# Mutating a minibinder against a DUF1330 protein

Our target was a DUF1330 domain-containing protein from Gammaproteobacteria: MDVLNQLYPSDSQMDRLKNSPNSGEIHLLNLFKFREQAEYADGRESTLTGREAYDLYGQPMANILKKYGAEVVFYSEITGLILGQVDDLWDSFVIVKYPSRKALLEMTSSEEFKALSIHREAGLAGQLNIETKAP

The starting minibinder was: SEEEREFAERIEREVREKFEEKGLPTGLDDMPIELKAAYLIVTQYATGNGPLPSEAALREVYAVFAEYDPEVAEFMERKVEERIEFEERQ

Folding the sequences together gives this model.
Amino acid sequence: MDVLNQLYPSDSQMDRLKNSPNSGEIHLLNLFKFREQAEYADGRESTLTGREAYDLYGQPMANILKKYGAEVVFYSEITGLILGQVDDLWDSFVIVKYPSRKALLEMTSSEEFKALSIHREAGLAGQLNIETKAP
Amino acid sequence: SEEEREFAERIEREVREKFEEKGLPTGLDDMPIELKAAYLIVTQYATGNGPLPSEAALREVYAVFAEYDPEVAEFMERKVEERIEFEERQ
């Protein structure tokens, strides 16, 4: 199974969200792969690790999510595989609950998300963002 | 708690007042994007809404404020220190 970590949805992934925005409650599993060292798009010099840079985005965003009816449900570091194999294991994950895909779209269009995204992009090599629904 | 809420409200008020004093925007929509990011990072911690960033990360964030006014950078650093002290008393 091929895995391609990315920073943003593809056009088709985005179209799926926009075409069916009233999904009901969803839980998003975010699997993160951090850069070893921060790499800022504006060219600024930085001594931060990728994780430190990402945290400058993720920590404020955990609270800002509440404005959109969302919340962090669970977060943890990935320390190994009990079962299965992948070429490159993710570093950590977070599960974020959203009341709908519309709420996710509104959050990602927000000024807070846009302002903090330079830190997200500096710290994150890539991720998966996996939509789930509770049974 | 009431103490937590009062502390957070004081921080928000004092930051707004300092920005007004120095002629900086106080509304998020009016802030330049780099100032907005620095503001969100510091106030998130100082109002009790997240963990303390690393010392290296904080130095880089304070440098953003210092490009606008060194006194603002110093002020924001003091707000972080006040939150640290508040948590130590809890």
């Amino acid at each position: 199974m091929d895995v391609l970590n990315q920073l943003y949805p593809s056009d088709s992934q985005m179209d799926r969200l926009k075409n069916s925005p009233n999904s009901g409650e969803i839980h998003l599993l975010n699997l993160f792969k951090f850069r070893e060292q921060a790499e800022y798009a504006d060219g600024r010099e930085s001594t931060l690790t990728g994780r430190e840079a990402y945290d400058l985005y993720g920590q404020p965003m955990a609270n800002i999510l509440k404005k959109y009816g969302a919340e962090v449900v669970f977060y943890s570091e990935i320390t190994g595989l009990i079962l299965g194999q992948v070429d490159d294991l993710w570093d950590s994950f977070v599960i974020v609950k959203y009341p709908s895909r519309k709420a996710l779209l509104e959050m990602t269009s927000s000024e807070e998300f846009k302002a903090l995204s330079i830190h997200r992009e500096a710290g994150l090599a890539g991720q998966l963002n996996i939509e789930t629904k509770a049974p | 708690s009431e103490e937590e809420r009062e502390f957070a409200e004081r921080i928000e008020r004092e930051v707004r007042e300092k920005f007004e004093e120095k002629g900086l925007p106080t509304g998020l929509d009016d802030m330049p994007i780099e100032l907005k990011a620095a503001y969100l990072i510091v106030t998130q911690y100082a109002t009790g809404n997240g963990p303390l960033p690393s010392e290296a990360a904080l130095r880089e964030v304070y440098a953003v404020f210092a490009e606008y006014d060194p006194e603002v950078a110093e002020f924001m650093e003091r707000k972080v220190e006040e939150r640290i002290e508040f948590e130590e008393r809890q």

All structures and binding outcomes here were predicted from modelled interfaces, not measured.

## A37L

Let's begin with the binder carrying A37L, which was predicted to fall far short of the running best, our starting design. In binder helix 2, A37 had rested against target A115. With leucine, no reliable binding pose emerged, perhaps because the larger side chain had no room.

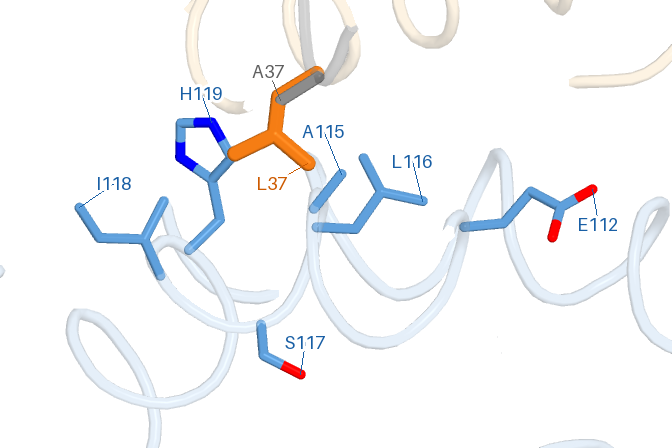
A37L laid onto the earlier pose, with the old side chain gray, the new one orange and target residues, including A115 and L116, blue. Dashes in these pictures mark polar contacts in a single prediction; a bond that most other predictions lack is treated as absent in the text.

## E34D

The E34D variant was expected to bind more tightly than the running best. This shortened an acidic side chain in helix 2, but neither version steadily touched the target, so the contacts didn't explain the gain. E34D was carried forward.

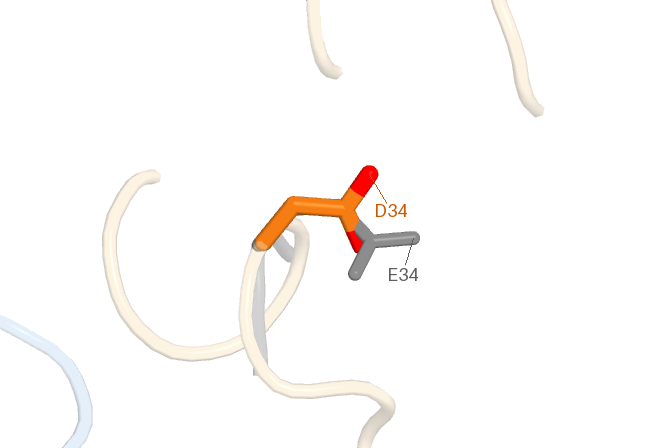
E34D, with no target residue close enough to draw.

## V61I

For V61I, predicted binding was lower. In helix 3, valine had packed against target L56, which the larger isoleucine only grazed. Elsewhere, binder A37 gained target I118 and binder Q44 hydrogen-bonded to the backbone of target P60, but binder I41 and N49 lost target H119 and N63, respectively. The added bulk may have disturbed the fit.

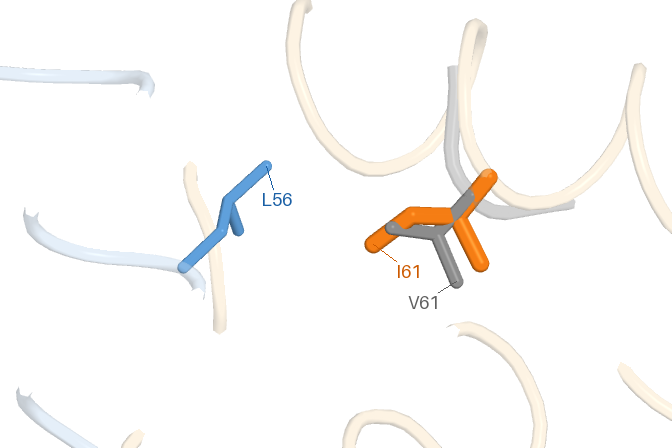
V61I beside target L56.

## L40Q/I41V

Next came L40Q/I41V, predicted to underperform the running best by a wide margin. These helix 2 residues had formed a hydrophobic patch, L40 against target E112 and L116, and I41 against target L56, L116 and H119. Making one polar and the other shorter left no dependable pose, and either mutation could have been responsible.

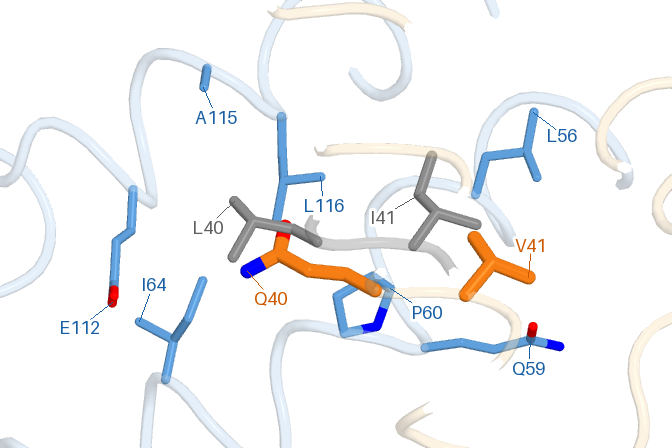
L40Q/I41V near target L56, E112 and L116.

## A37V

The A37V variant was expected to bind far less tightly than the running best. Alanine had met target A115, but the valine design couldn't be placed with confidence. Valine branches right beside the backbone, which may have crowded this close approach.

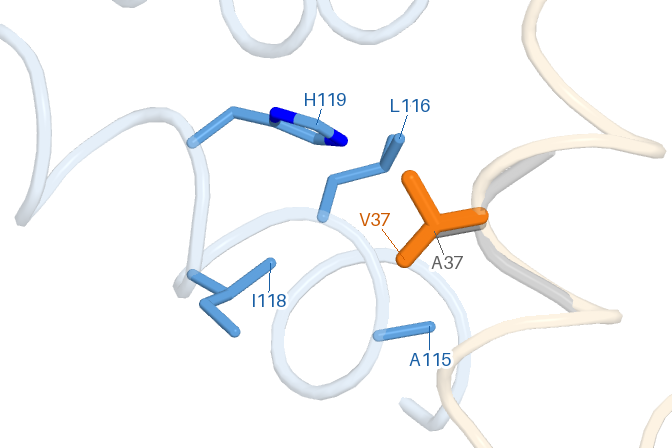
A37V laid onto the earlier pose, near target A115, L116, I118 and H119.

## A37I

For A37I, modelled binding was much lower. Alanine's contact with target A115 again gave way to an uncertain pose, suggesting that extra hydrophobic surface was no use where it couldn't fit.

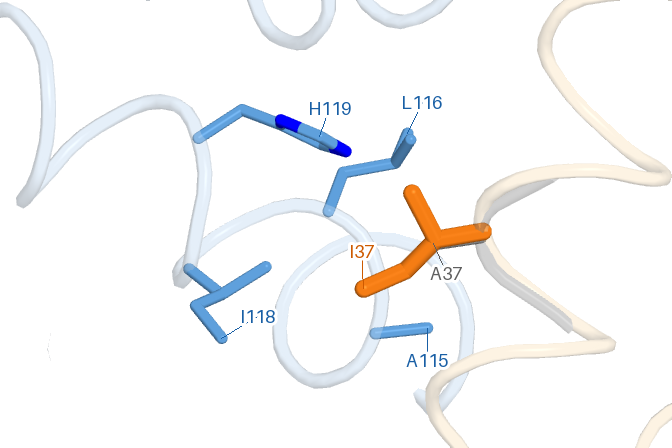
A37I laid onto the earlier pose, facing target A115, L116, I118 and H119.

## L28H/L40H

The binder carrying L28H/L40H was predicted to trail the running best badly. Its loop residue L28 had leaned on target E112, and its L40 on target E112 and L116. With two histidines there was no convincing pose. Polar rings were plausibly poor substitutes for leucine, though their effects couldn't be separated.

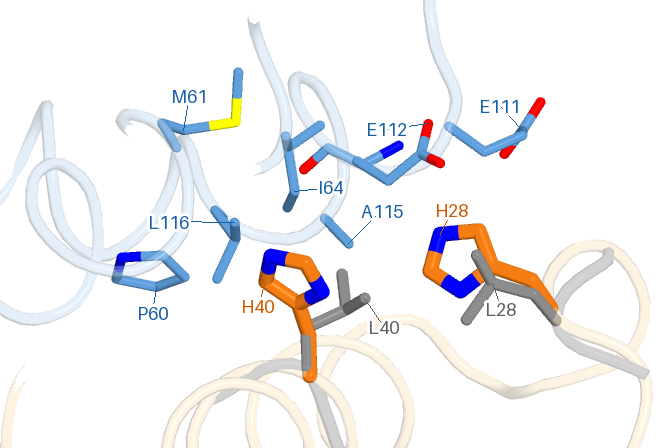
L28H/L40H laid onto the earlier pose, near target E111, E112 and L116.

## A37S

The A37S variant was expected to bind less tightly than the running best. Where alanine had sat snugly on target A115, serine only brushed A115, L116 and H119. It cost less than the bulky replacements, probably because it was small, but its hydroxyl may have suited this largely nonpolar spot poorly.

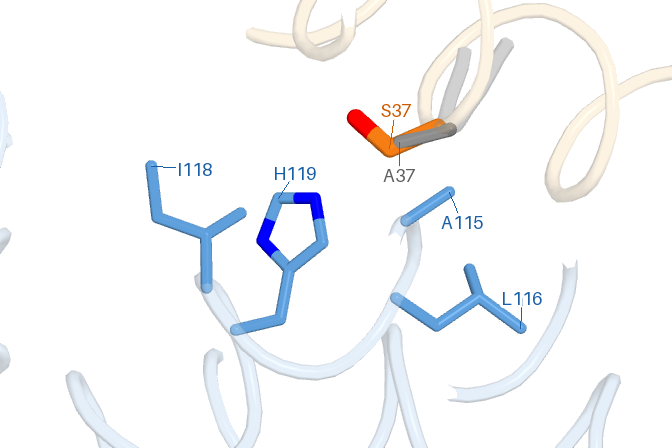
A37S with target A115, L116, I118 and H119.

## A56N

For A56N, predicted binding was steady. In helix 3, alanine had skimmed target L48, and asparagine skimmed both L48 and E52. This position seemed peripheral, and the mutation wasn't kept.

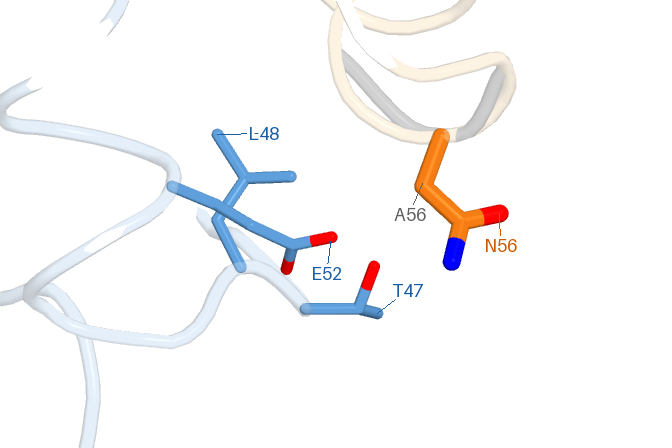
A56N near target T47, L48 and E52.

## I41M/A57M

With I41M/A57M, the binder roughly matched the running best in predicted binding, although in a different pose. Its residue 41 traded target L56, L116 and H119 for Q59, while residue 57, in helix 3, kept target L48 and L56 and added E52. The flexible methionines apparently allowed another fit with no advantage, and neither was retained.

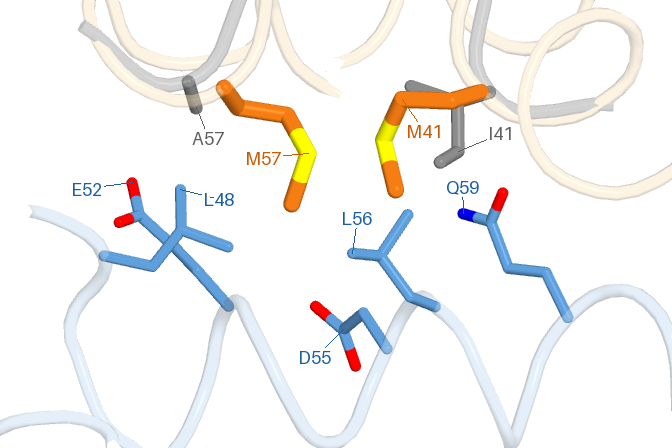
I41M/A57M near target L48, E52, L56 and Q59, with the old binder laid onto the new pose.

## G50S/L52F

The G50S/L52F variant was expected to bind more tightly than the running best. Neither binder loop position had made steady contact before. Now S50 packed against target Q59, and F52 touched it lightly. Serine may have added contact and stiffened the loop, but I can't credit either mutation alone. Both joined E34D in the running best.

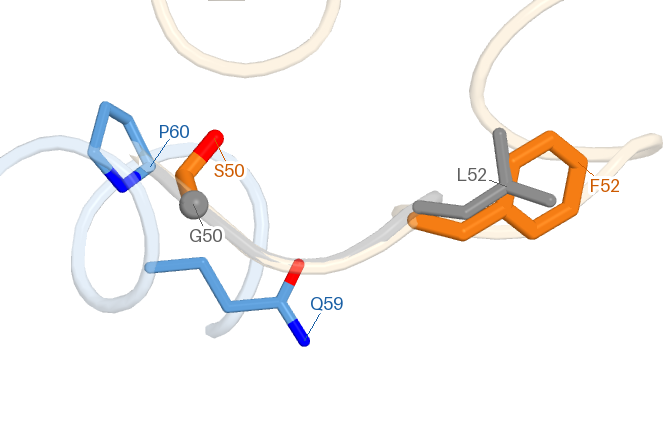
G50S/L52F beside target Q59 and P60.

## K36R/N49E

For K36R/N49E, computed binding was far lower. In helix 2, K36 had rested on target E111 and A115, forming a salt bridge with E111. Arginine instead paired with target E112 and came near target K67, a potentially repulsive like charge. In the binder loop, N49 had touched target N63, whereas E49 found no steady partner. The pose shifted too, moving binder A37 from target A115 to P60 and taking binder L28 and L40 off target E112.

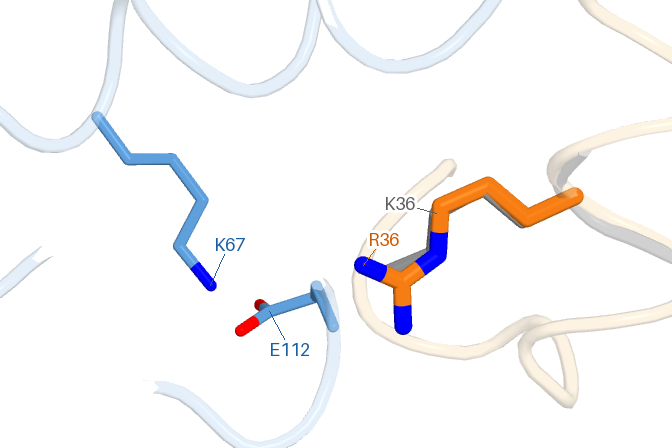
K36R near target K67 and E112, with the old binder laid onto the new pose.

## L40N/Q44W

Then came L40N/Q44W, predicted to perform far below the running best. Binder L40 had covered target E112 and L116, while Q44, one helical turn along, had met target P60 and I64 and hydrogen-bonded to target N63. No trustworthy pose remained. Lost hydrophobic packing, tryptophan's bulk or both could have explained that.

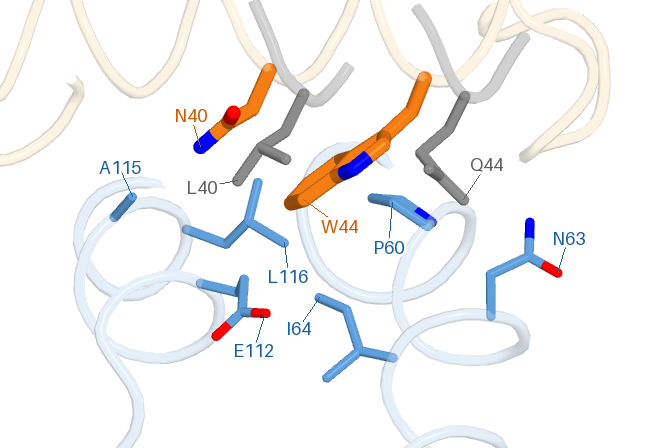
L40N/Q44W near target P60, N63, I64, E112 and L116.

## G27E

The G27E variant was expected to bind less tightly than the running best. Neither residue at this loop position steadily contacted the target, yet the pose shifted. Despite new contacts for binder I33 and K36, binder L28 lost target E112 and K36 lost its salt bridge to target E111. Perhaps the loop relied on glycine's backbone freedom.

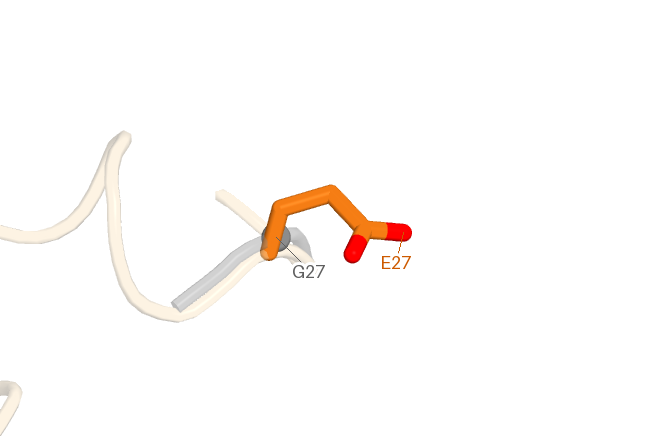
G27E, with the old binder laid onto the new pose and no target residue close enough to draw.

## K36A

For K36A, predicted binding was higher. Notice that this removed the salt bridge to target E111 and left only a glancing contact with target A115. In exchange, binder L28 and D29 settled against E111, and binder I33 reached target K114. Exposed salt bridges often contribute little, and a small, helix-favoring alanine may have let its neighbors pack better. K36A was carried forward.

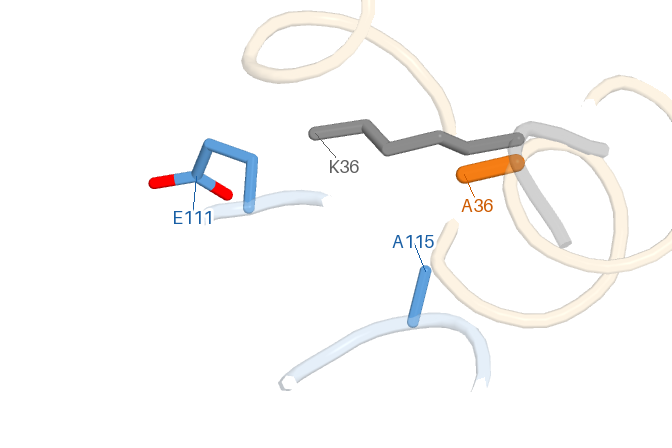
K36A beside target E111 and A115.

## A37I on the updated binder

Carrying A37I, the updated binder was predicted to underperform the running best severely. Its A37 had by now nestled among target A115, L116 and I118, and isoleucine again yielded no reliable pose. Trimming the neighboring lysine apparently hadn't made room.

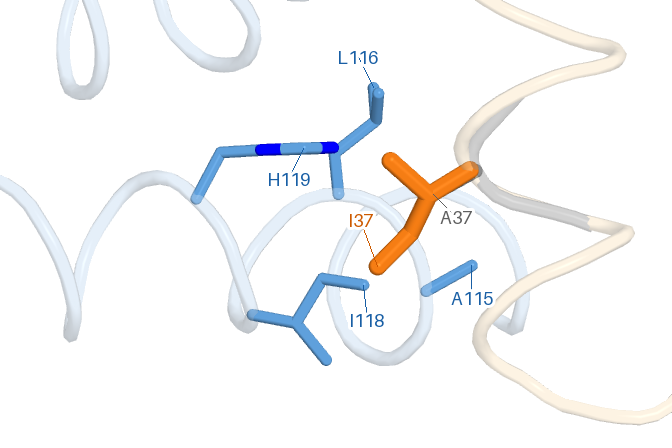
A37I laid onto the earlier pose, among target A115, L116, I118 and H119.

## F52Y

The F52Y variant was expected to bind about as well as the running best. Both rings only grazed target Q59, so the added hydroxyl seemed to have little to do. Phenylalanine stayed in the loop.

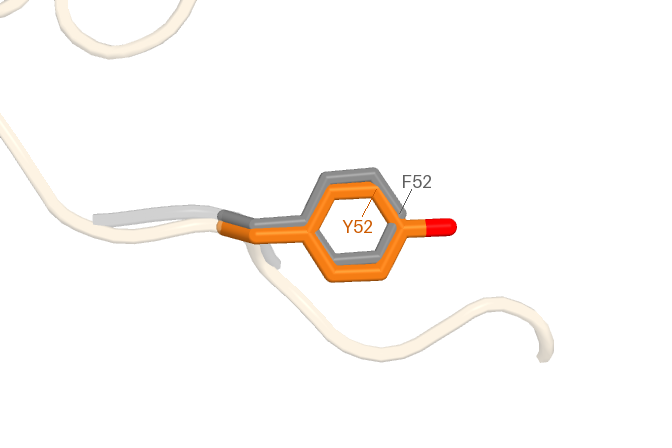
F52Y, with no target residue near enough to draw.

## A37V/V61L

For A37V/V61L, modelled binding was much lower. Binder A37 had contacted target A115, L116 and I118, and binder V61 target L56, but the new design couldn't be placed reliably. A37V alone had done similar harm earlier, so it was probably sufficient, leaving leucine's effect unknown.

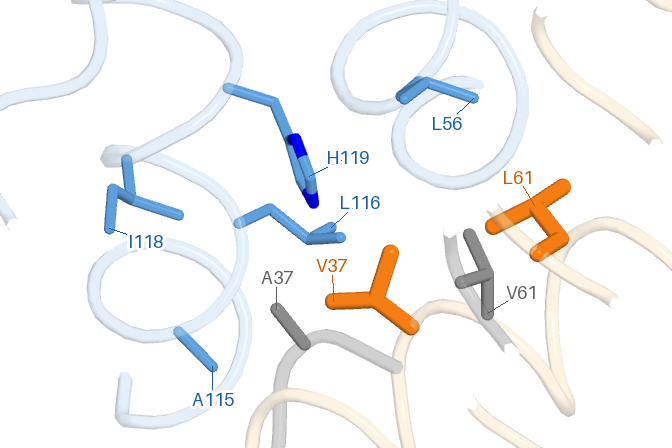
A37V/V61L with target L56, A115, L116, I118 and H119.

## L28S/A57M

The binder carrying L28S/A57M was predicted to fall far behind the running best. In a different pose, its residue 28 left target E111 and E112 to hydrogen-bond with N63, while its residue 57 kept target L56 but traded L48 for E52. A57M had been tolerated alongside I41M, which hinted that losing the leucine mattered, without proving it.

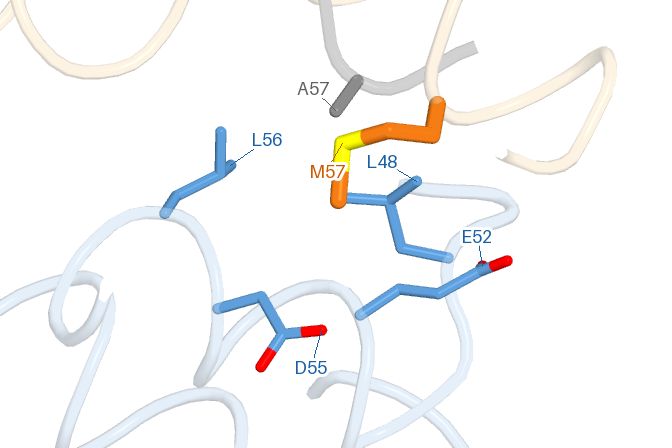
A57M near target L48, E52, D55 and L56.

## E34D/G50S/L52F/K36A

The best design overall combined these four mutations and ranked far above the start in predicted binding, with a confidently modelled interface: SEEEREFAERIEREVREKFEEKGLPTGLDDMPIDLAAAYLIVTQYATGNSPFPSEAALREVYAVFAEYDPEVAEFMERKVEERIEFEERQ

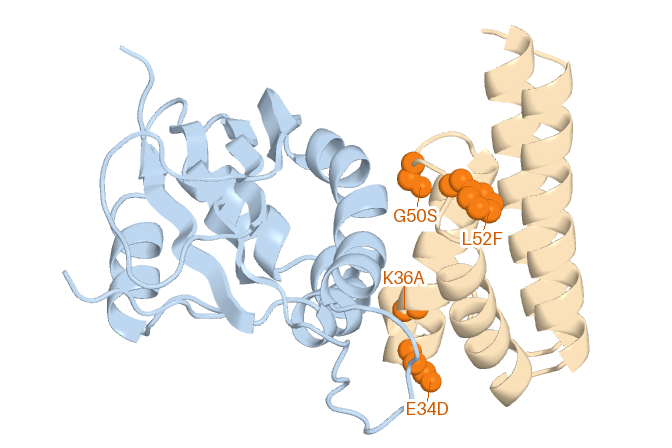
The final complex, with the target pale blue, the binder pale orange and side chains differing from the start as orange spheres.

So what did this target want? The predictions favored a largely hydrophobic face on binder helix 2: I33 and a small A37 against target A115 and I118, L40 and I41 around target L116, and polar Q44 hydrogen-bonding to target N63. From helix 3, A57 and V61 covered target L56, while E60, never varied, hydrogen-bonded to target S46 and T47.

Around that core, they favored binder L28 against target E111 and E112, glycine at 27, aspartate at 34, alanine at 36, and S50 with an aromatic residue at 52 near target Q59. They disfavored isoleucine at 61, the paired mutations that made 28 or 40 polar and, most consistently, every replacement tried for alanine at 37.